# Designing a minibinder for a B12-binding domain-containing protein

The target is a B12-binding domain-containing protein from Actinomycetota.

Target sequence: MPAENADSRAETLLLELDRLIRERDRVGAIAAAHAAVTSGSLTIPQLYALVLVPLMRLTGARWQAGDEEVWEEHFTTAVVRTIVESLYAEVAARTAAPLGKTIVLAAPAEEYHDLGLRMIADRFELAGYTVHFLGAALPQDELVSAARELTADAVVLSASTHFHRVRLREYVDALHAALPDCDVWVGGPAFSHGHSGWSEAEVPDIAVLLGDLEAGA

Starting binder sequence: SSSDEEEERKFREARKKMEELKKEIDELKKKVEKAKDAEEAYELIKEGDEIFFELKFLLNQVPDADKDEVEELMREMMEIFDELEEKIEEKR

Computed backbone of the complex, before any changes:
């Protein structure tokens, strides 16, 4: 029987990855994350949301506190990016039956943080969406053009600062004008302290929307 | 002990920084009240983002007993961001 629930297994792996990264054992960290997925200890959504995102938050907090330098935070982020990118075959193999829905994901102009959004893209793909991850710093007119060309049923946008959060309102308005039946969902660190001025429908809880973090999922 | 004295020094520095940030927030509120167009409001949001980042850092530096005070300042900043967002929407 599993000796522990998914939260306990995730905490154990988080501590192990943190230790390996602090020892600069990049290869060991990547191998441990992959082993958790291939053994069935964690699903890919559980690895992303319960281990990798918290790991990045932990290194960011240490950097803010002066306990890590910028390059050390970059080291962790690079390891996490390698883990996420190297899982593409496992994502493809574990994708649910197609939903017949297309989703486009991008960060707005001058927003360069896209690793969290990349992990969200994989979670949508696993759930059976056709996914187009367009990455960081996409100008508004380019996103509208892409969403039309790709016939998006939903667009997901992220912002890390309130400056970018405010600009997202312009993106949402442009997308609704161009694609009135397309859902537009926003999120990211700029929404973590409240989303006044944004409806609950515009700022979905991805875990609730996808149901993908439940034990045994 | 010397670790107790170091901790007390860190707390004094954190409270001094908190008082500095309170003043910056008060000055930002005055600028927000006077802001006349969306371009001014966008620049004030950037200033607010800098203050908000410093509050998040400060939250990690204060003793547990003081965390509520820093969180209240963060809520105050969220109200300022809401006001600025409304000004930008009004000017469209």
């Amino acid at each position: 029987m599993p000796a522990e629930n998914a939260d306990s297994r995730a905490e154990t792996l988080l501590l192990e990855l943190d230790r390996l990264i602090r020892e600069r054992d990049r290869v060991g960290a990547i191998a441990a994350a992959h082993a958790a997925v291939t053994s069935g200890s964690l699903t890919i959504p559980q690895l992303y949301a319960l281990v990798l995102v918290p790991l990045m938050r932990l290194t960011g907090a240490r950097w803010q506190a002066g306990d890590e330098e910028v390059w050390e935070e970059h080291f962790t982020t690079a390891v996490v990016r390698t883990i996420v990118e190297s899982l593409y075959a496992e994502v493809a193999a574990r994708t649910a039956a197609p939903l017949g829905k297309t989703i486009v994901l991008a960060a707005p102009a001058e927003e360069y943080h896209d690793l969290g959004l990349r992990m969200i893209a994989d979670r949508f793909e696993l759930a059976g969406y056709t996914v187009h991850f367009l990455g960081a710093a996409l100008p508004q007119d380019e996103l509208v053009s892409a969403a039309r060309e790709l016939t998006a049923d939903a667009v997901v946008l992220s912002a890390s600062t309130h400056f970018h959060r405010v600009r997202l309102r312009e993106y949402v308005d442009a997308l609704h004008a161009a694609l009135p039946d397309c859902d537009v969902w926003v999120g990211g660190p700029a929404f973590s302290h409240g989303h006044s001025g944004w409806s609950e429908a515009e700022v979905p809880d991805i875990a609730v929307l996808l149901g993908d973090l439940e034990a045994g999922a | 002990s010397s670790s107790d004295e170091e901790e007390e020094r860190k707390f004094r520095e954190a409270r001094k920084k908190m008082e500095e940030l309170k003043k910056e927030i008060d000055e930002l509120k005055k600028k927000v009240e006077k802001a006349k167009d969306a371009e001014e409001a966008y620049e004030l949001i950037k200033e607010g983002d800098e203050i908000f980042f410093e509050l998040k850092f400060l939250l990690n530096q204060v003793p547990d007993a003081d965390k509520d005070e820093v969180e209240e300042l963060m809520r105050e900043m969220m109200e300022i961001f809401d006001e600025l967002e409304e000004k930008i929407e009004e000017k469209r």

All structures and binding outcomes described here come from computational prediction, and none has been measured.

## Helix 3 and the binder's tail

Trial 1 makes F81I and I88V in helix 3 of the starting design, which serves as the current lead. Binder Phe81 rests against target His162, while Ile88 only grazes target Val166. The variant is predicted to bind far worse, and it has no reliable pose to inspect. Both side chains shrink, and losing the flat ring against His162 is a plausible cause, though the mutations are not tested separately.

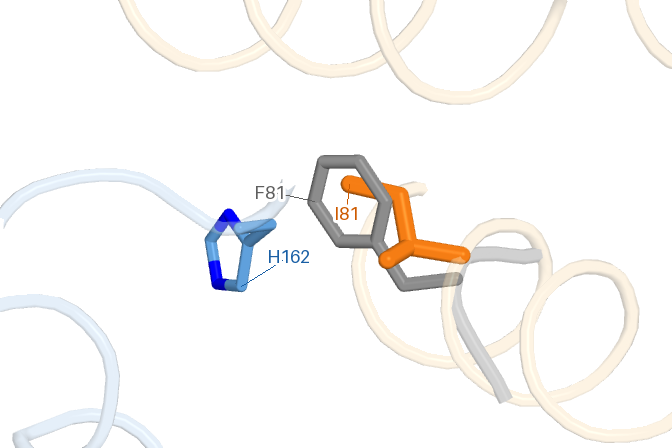
F81I beside target His162, with the old side chain in gray, the new one in orange and target residues in blue. The close-ups each come from a single predicted structure, whose polar contacts are dashed; the text goes by what most predictions agree on, which may be fewer bonds.

Trial 2 pairs M78K with R92H. Binder Met78 packs against target His193, and the terminal Arg92 forms salt bridges with target Glu170 and Asp173. Predicted binding is much weaker, again without a dependable pose. Lysine may bring an unwelcome charge to a packing site, or the shorter, mostly neutral histidine may serve the acidic residues poorly.

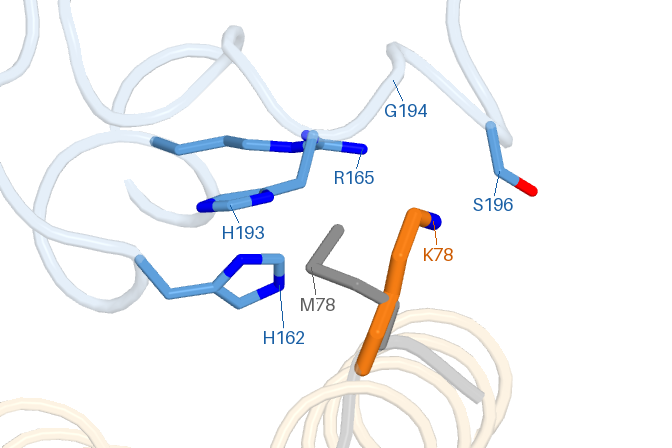
M78K near target His162, Arg165, His193 and Ser196.

Trial 3 changes that salt-bridging arginine alone, with R92K. The prediction is essentially unchanged. Lys92 merely brushes target Glu170, so the salt bridges appear dispensable. This points tentatively to M78K in the previous trial, although histidine need not behave like lysine.

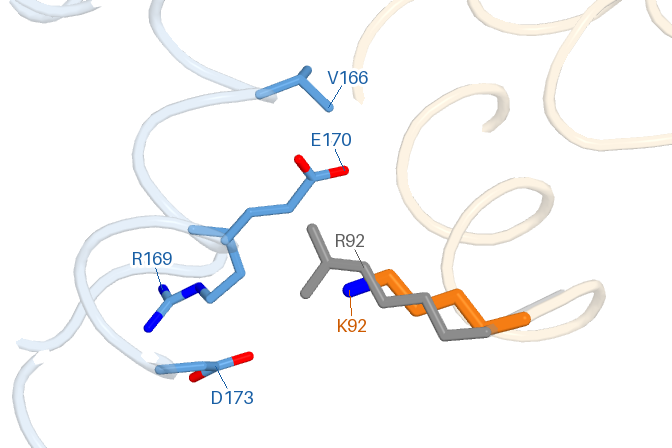
R92K among target Val166, Arg169, Glu170 and Asp173.

## Helix 2 along Gln64 and Phe163

Trial 4 introduces F57L where the binder's phenylalanine lies against target Gln64 and Ala65. The variant comes out level with the current lead in the prediction. Leu57 keeps the Gln64 contact and gives up Ala65, suggesting that a ring is optional here.

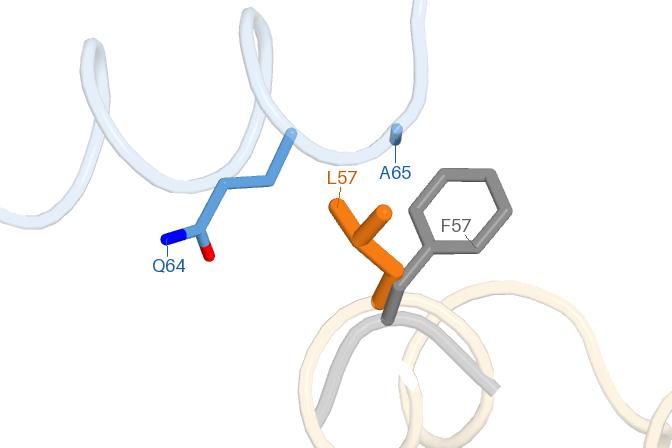
F57L beside target Gln64 and Ala65.

In trial 5, K46R replaces a binder lysine that leans on target Phe163. Predicted binding stays about the same. Arg46 preserves the packing and adds a salt bridge to target Glu110, perhaps too exposed to water to be worth much.

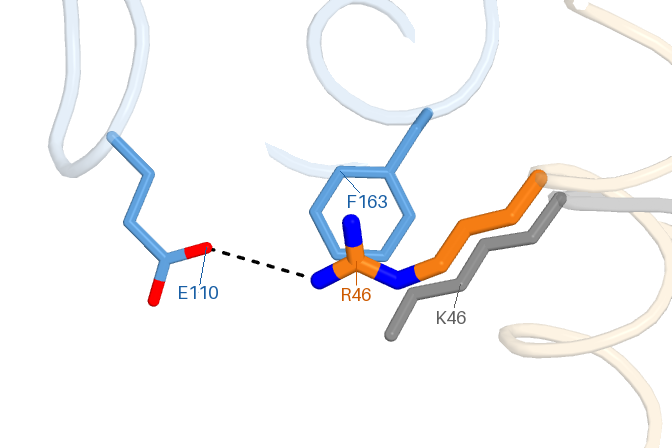
K46R with target Glu110 and Phe163.

Trial 6 tests F53E at a binder position that makes only glancing contact with target Gln64. The prediction shows no real difference. Glu53 is just as peripheral, which probably explains why a charge can replace the ring.

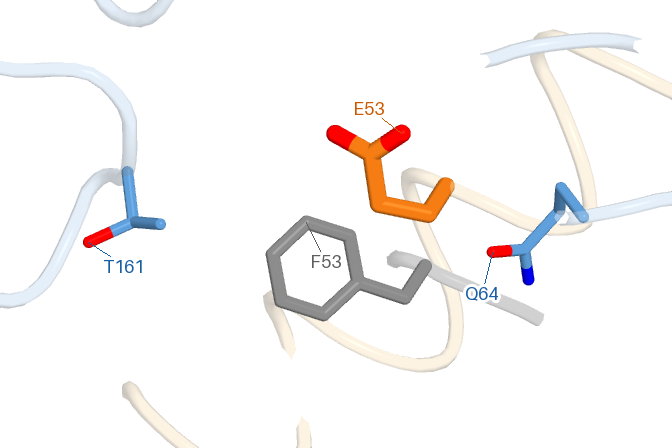
F53E near target Gln64 and Thr161.

Trial 7 makes Y42K. Binder Tyr42 covers target Phe163 and Val166 and hydrogen-bonds to Glu170. The variant is predicted to bind about as well as the current lead. Lys42 only skims Phe163 and Glu170, so the tyrosine seems less important than its contacts suggest. None of the mutations so far is kept.

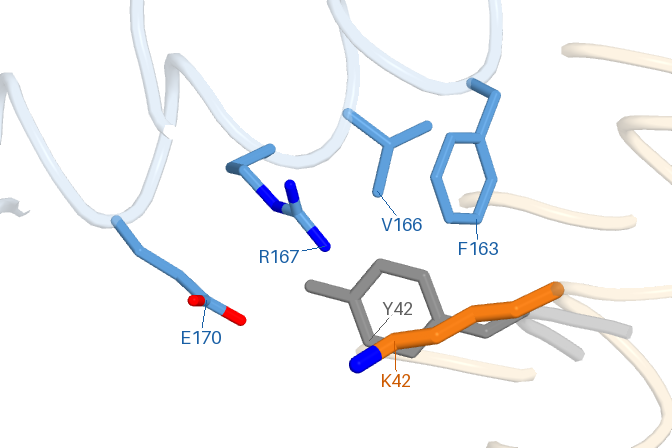
Y42K facing target Phe163, Val166, Arg167 and Glu170.

## The surface around His162 and Val166

Trial 8 combines F57E, at the binder's contact with target Gln64 and Ala65, with E85Q, where its glutamate packs against target Val166. Predicted binding holds steady, and the current lead stays. Gln85 retains the packing, presumably because its shape resembles glutamate's. Glu57 hardly reaches Gln64, but binder Asn60 gains a hydrogen bond to that residue, which may compensate.

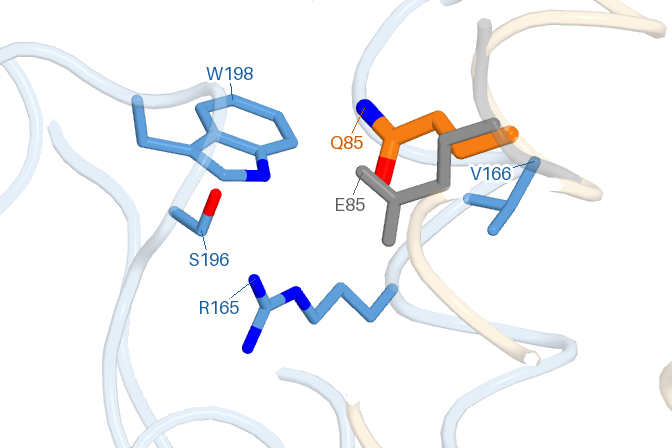
E85Q among target Arg165, Val166, Ser196 and Trp198.

Trial 9 applies F81A and E85I to the binder residues lying against target His162 and Val166, respectively. This pair comes out far behind in the prediction, with no trustworthy pose. Alanine would leave a gap where the ring was, and branched isoleucine may fit poorly in place of a flexible polar side chain. Either could be responsible.

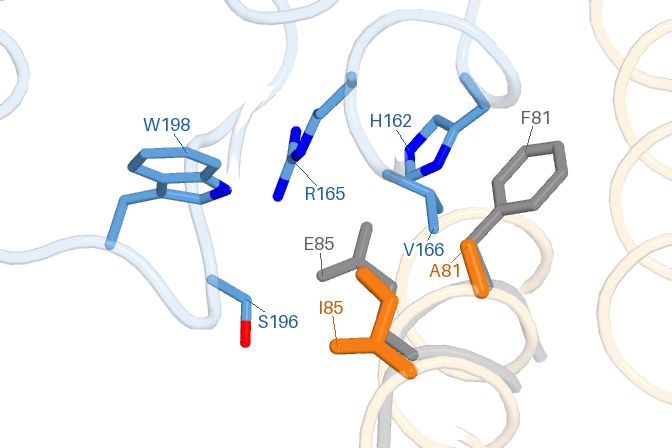
E85I and F81A near target His162, Arg165, Val166 and Trp198.

Trial 10 brings together F52L, F57M and F81L, replacing binder rings that touch target His193, Gln64 and Ala65, and His162, in that order. The variant is predicted to bind worse. Leu52 leaves His193, Met57 keeps Gln64, and Leu81 still packs against His162, while binder Asp82 gains a salt bridge to target Arg165. Since position 57 has tolerated other changes, poorer packing around the histidines is the likelier cause.

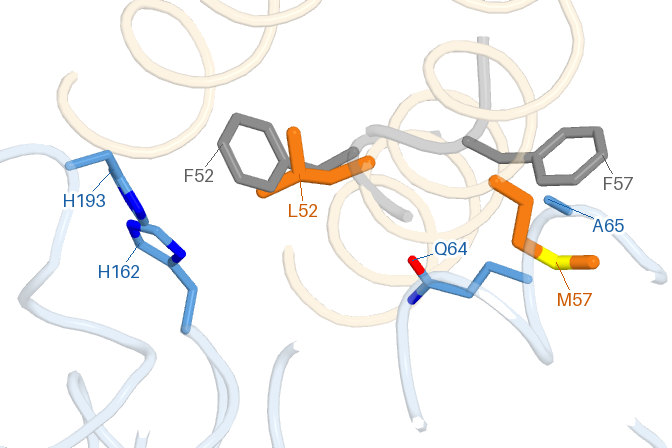
F57M and F52L with target Gln64, Ala65, His162 and His193.

## Helix 2 and the histidine patch

Trial 11 makes A38I in helix 2, at a binder residue with no lasting target contact. Predicted binding is stronger, and the variant becomes the current lead. Ile38 does not settle against the target either. Elsewhere, binder Gln61 gains packing against target Ala65, and Arg92 loses its salt bridge to Asp173. These contacts do not clearly explain the gain, which may arise within the binder.

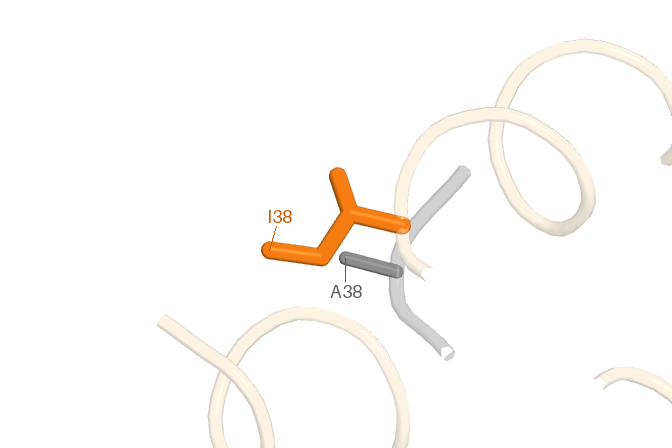
A38I, with no target residue close enough to be drawn.

Trial 12 adds I45M, F57Y and F81L to this lead. Binder Ile45 sits against target His162, Phe163 and Val166, Phe57 against Gln64 and Ala65, and Phe81 against His162. The result is far weaker predicted binding. Yet Met45 and Leu81 keep their partners, and Tyr57 packs against target Ala61, Arg62 and Ala65 and hydrogen-bonds to Asp67. The contacts offer no clear explanation, though Phe81 is once again among the residues replaced.

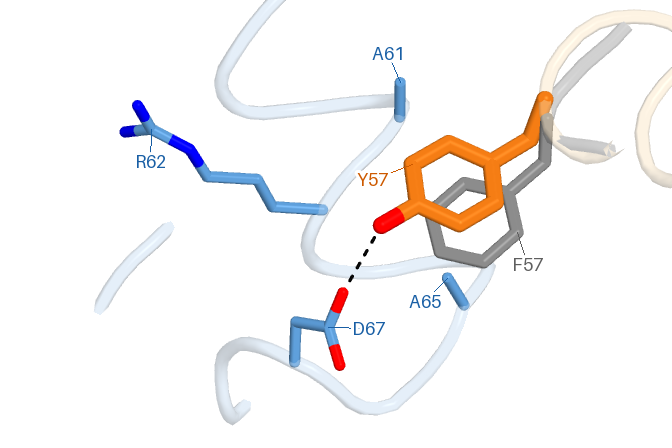
F57Y near target Ala61, Arg62, Ala65 and Asp67, with the old binder laid onto the new pose.

Trial 13 tries I45V and M78Y, at the binder's contacts with the target's His162, Phe163 and Val166 cluster and with His193, respectively. The variant comes out ahead in the prediction, and both mutations join the current lead. Val45 and Tyr78 keep those partners. Binder Asp49 gains a further hydrogen bond to target His162, Phe57 reaches Trp63, and Gln61 bonds to the Gln64 backbone, while Phe52 leaves His193 and Arg92 stops packing against Glu170. A smaller residue at 45 may let the helix seat differently, and a ring at 78 may suit His193, but neither can be credited alone.

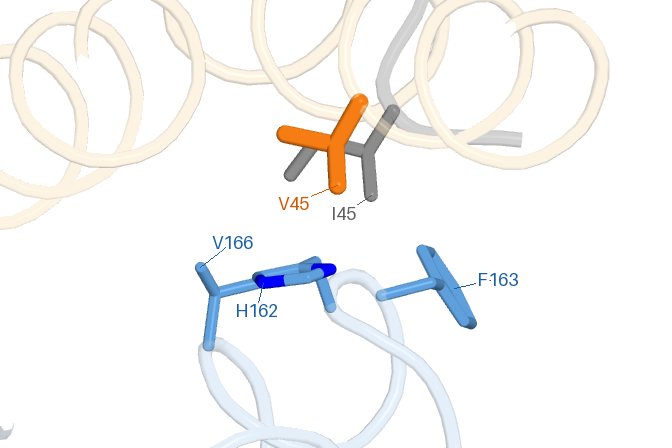
I45V against target His162, Phe163 and Val166.

## The centre and rim of the interface

Trial 14 combines N60W, F81S and R92Y. Binder Asn60 hydrogen-bonds to target Gln64 and packs against it and Ala65, Phe81 meets His162, and Arg92 now just grazes Asp173. The variant is predicted to bind much worse and finds no convincing pose. Tryptophan may crowd a site that suits a small amide, and serine would leave His162 uncovered.

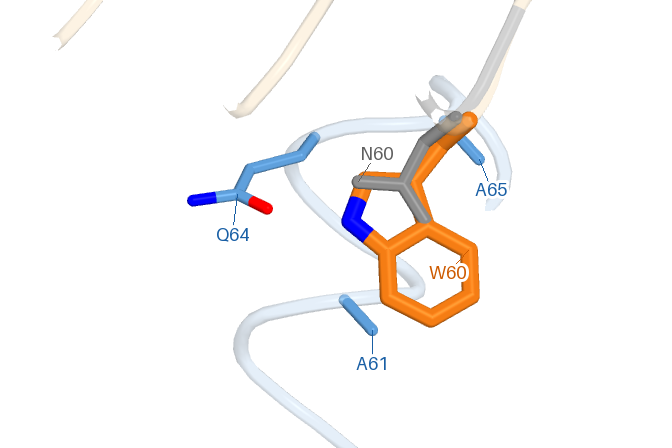
N60W near target Ala61, Gln64 and Ala65, with the variant laid onto the earlier design's pose.

Trial 15 makes F57H, F81L and E85N. In the current lead, binder Phe57 touches target Trp63 and Gln64, and Phe81 touches His162. Glu85 packs against target Val166, forms a salt bridge with Arg165 and hydrogen-bonds to Trp198. Predicted binding is far weaker, and the pose is too uncertain to interpret. Asparagine is uncharged and probably too short for glutamate's role, which may compound the loss of Phe81.

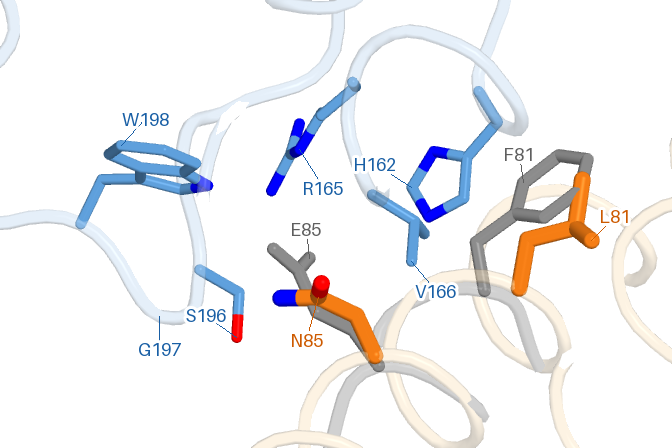
E85N and F81L near target His162, Arg165, Val166 and Trp198.

Trial 16 introduces Y42F, V45T and K56Y. Binder Tyr42 lies across target Phe163, Val166 and Arg167 and hydrogen-bonds to Glu170. Val45 sits against His162, Phe163 and Val166, and Lys56 brushes Gln64. This variant falls far behind in the prediction. Phe42 loses the hydrogen bond, Thr45 loses Val166, and Tyr56 packs against Gln64 as binder Asn60 and Gln61 give up contacts with it. Since Y42K shed the same hydrogen bond harmlessly, a polar group at 45 or crowding at 56 seems the likelier cause.

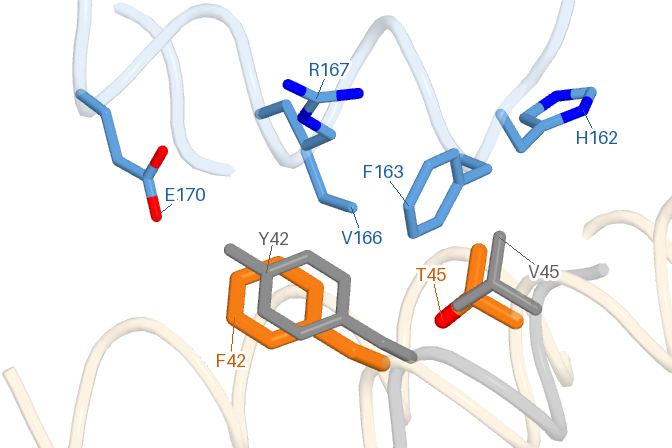
Y42F and V45T beside target His162, Phe163, Val166, Arg167 and Glu170.

Trial 17 makes S3V, K56Q and E89N. Binder Ser3, in helix 1, has no persistent target contact, while Lys56 and Glu89 lightly touch target Gln64 and Arg169, respectively. The variant is predicted to bind better and becomes the current lead. The new residues remain equally peripheral, though binder Arg92 regains packing against target Glu170. Removing charges from the rim may help, but the contacts do not establish why.

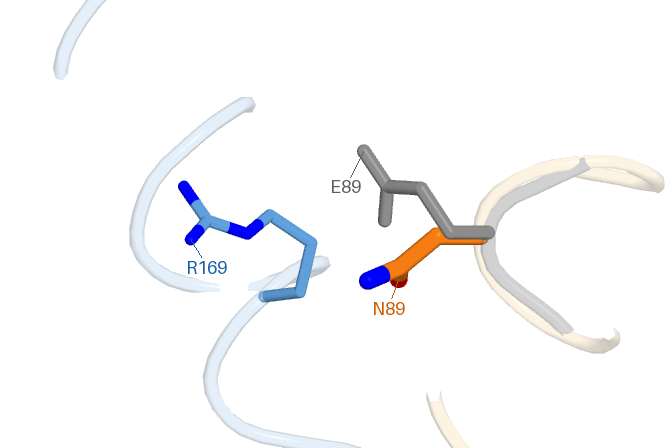
E89N beside target Arg169.

## What the target wants from a binder

The best design is that of trial 17, carrying S3V, A38I, I45V, K56Q, M78Y and E89N. It has a confident modelled interface and is predicted to bind far better than the starting design.

Final binder sequence: SSVDEEEERKFREARKKMEELKKEIDELKKKVEKAKDIEEAYELVKEGDEIFFELQFLLNQVPDADKDEVEELMREMYEIFDELEEKINEKR

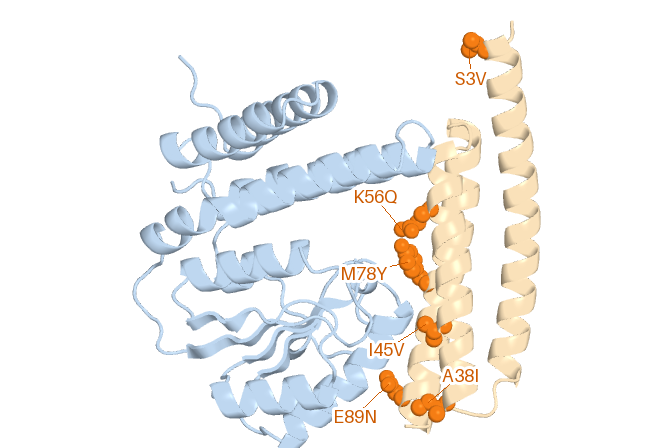
The whole final complex, with the target in pale blue, the binder in pale orange and side chains that differ from the start as orange spheres.

The predictions favor close nonpolar packing around target His162, Phe163 and Val166, with a compact hydrophobic residue such as valine at binder position 45 and phenylalanine at 81. Every variant replacing Phe81 has weaker predicted binding, although each also carries other mutations. Against target His193, methionine or tyrosine serves at binder position 78, with tyrosine in the best design.

Polar contacts surround this patch. Binder Asp49, never varied, hydrogen-bonds to target His162 and the Phe163 backbone. Position 85 appears to suit a long polar side chain, with glutamate reaching target Arg165 and Trp198, while binder Asn60 and Gln61 hold target Gln64.

Binder positions 42, 46, 53, 57 and 92 tolerate substitution in the starting design, and an added salt bridge at 46 brings no predicted gain. The predictions also favor isoleucine at 38, away from the target, and neutral amides at 56 and 89, tested only together with S3V. With the caution that the evidence comes from combined mutations, they argue against shrinking Phe81, placing lysine at 78 or threonine at 45, using short or branched residues at 85, and adding bulky rings at 56 or 60.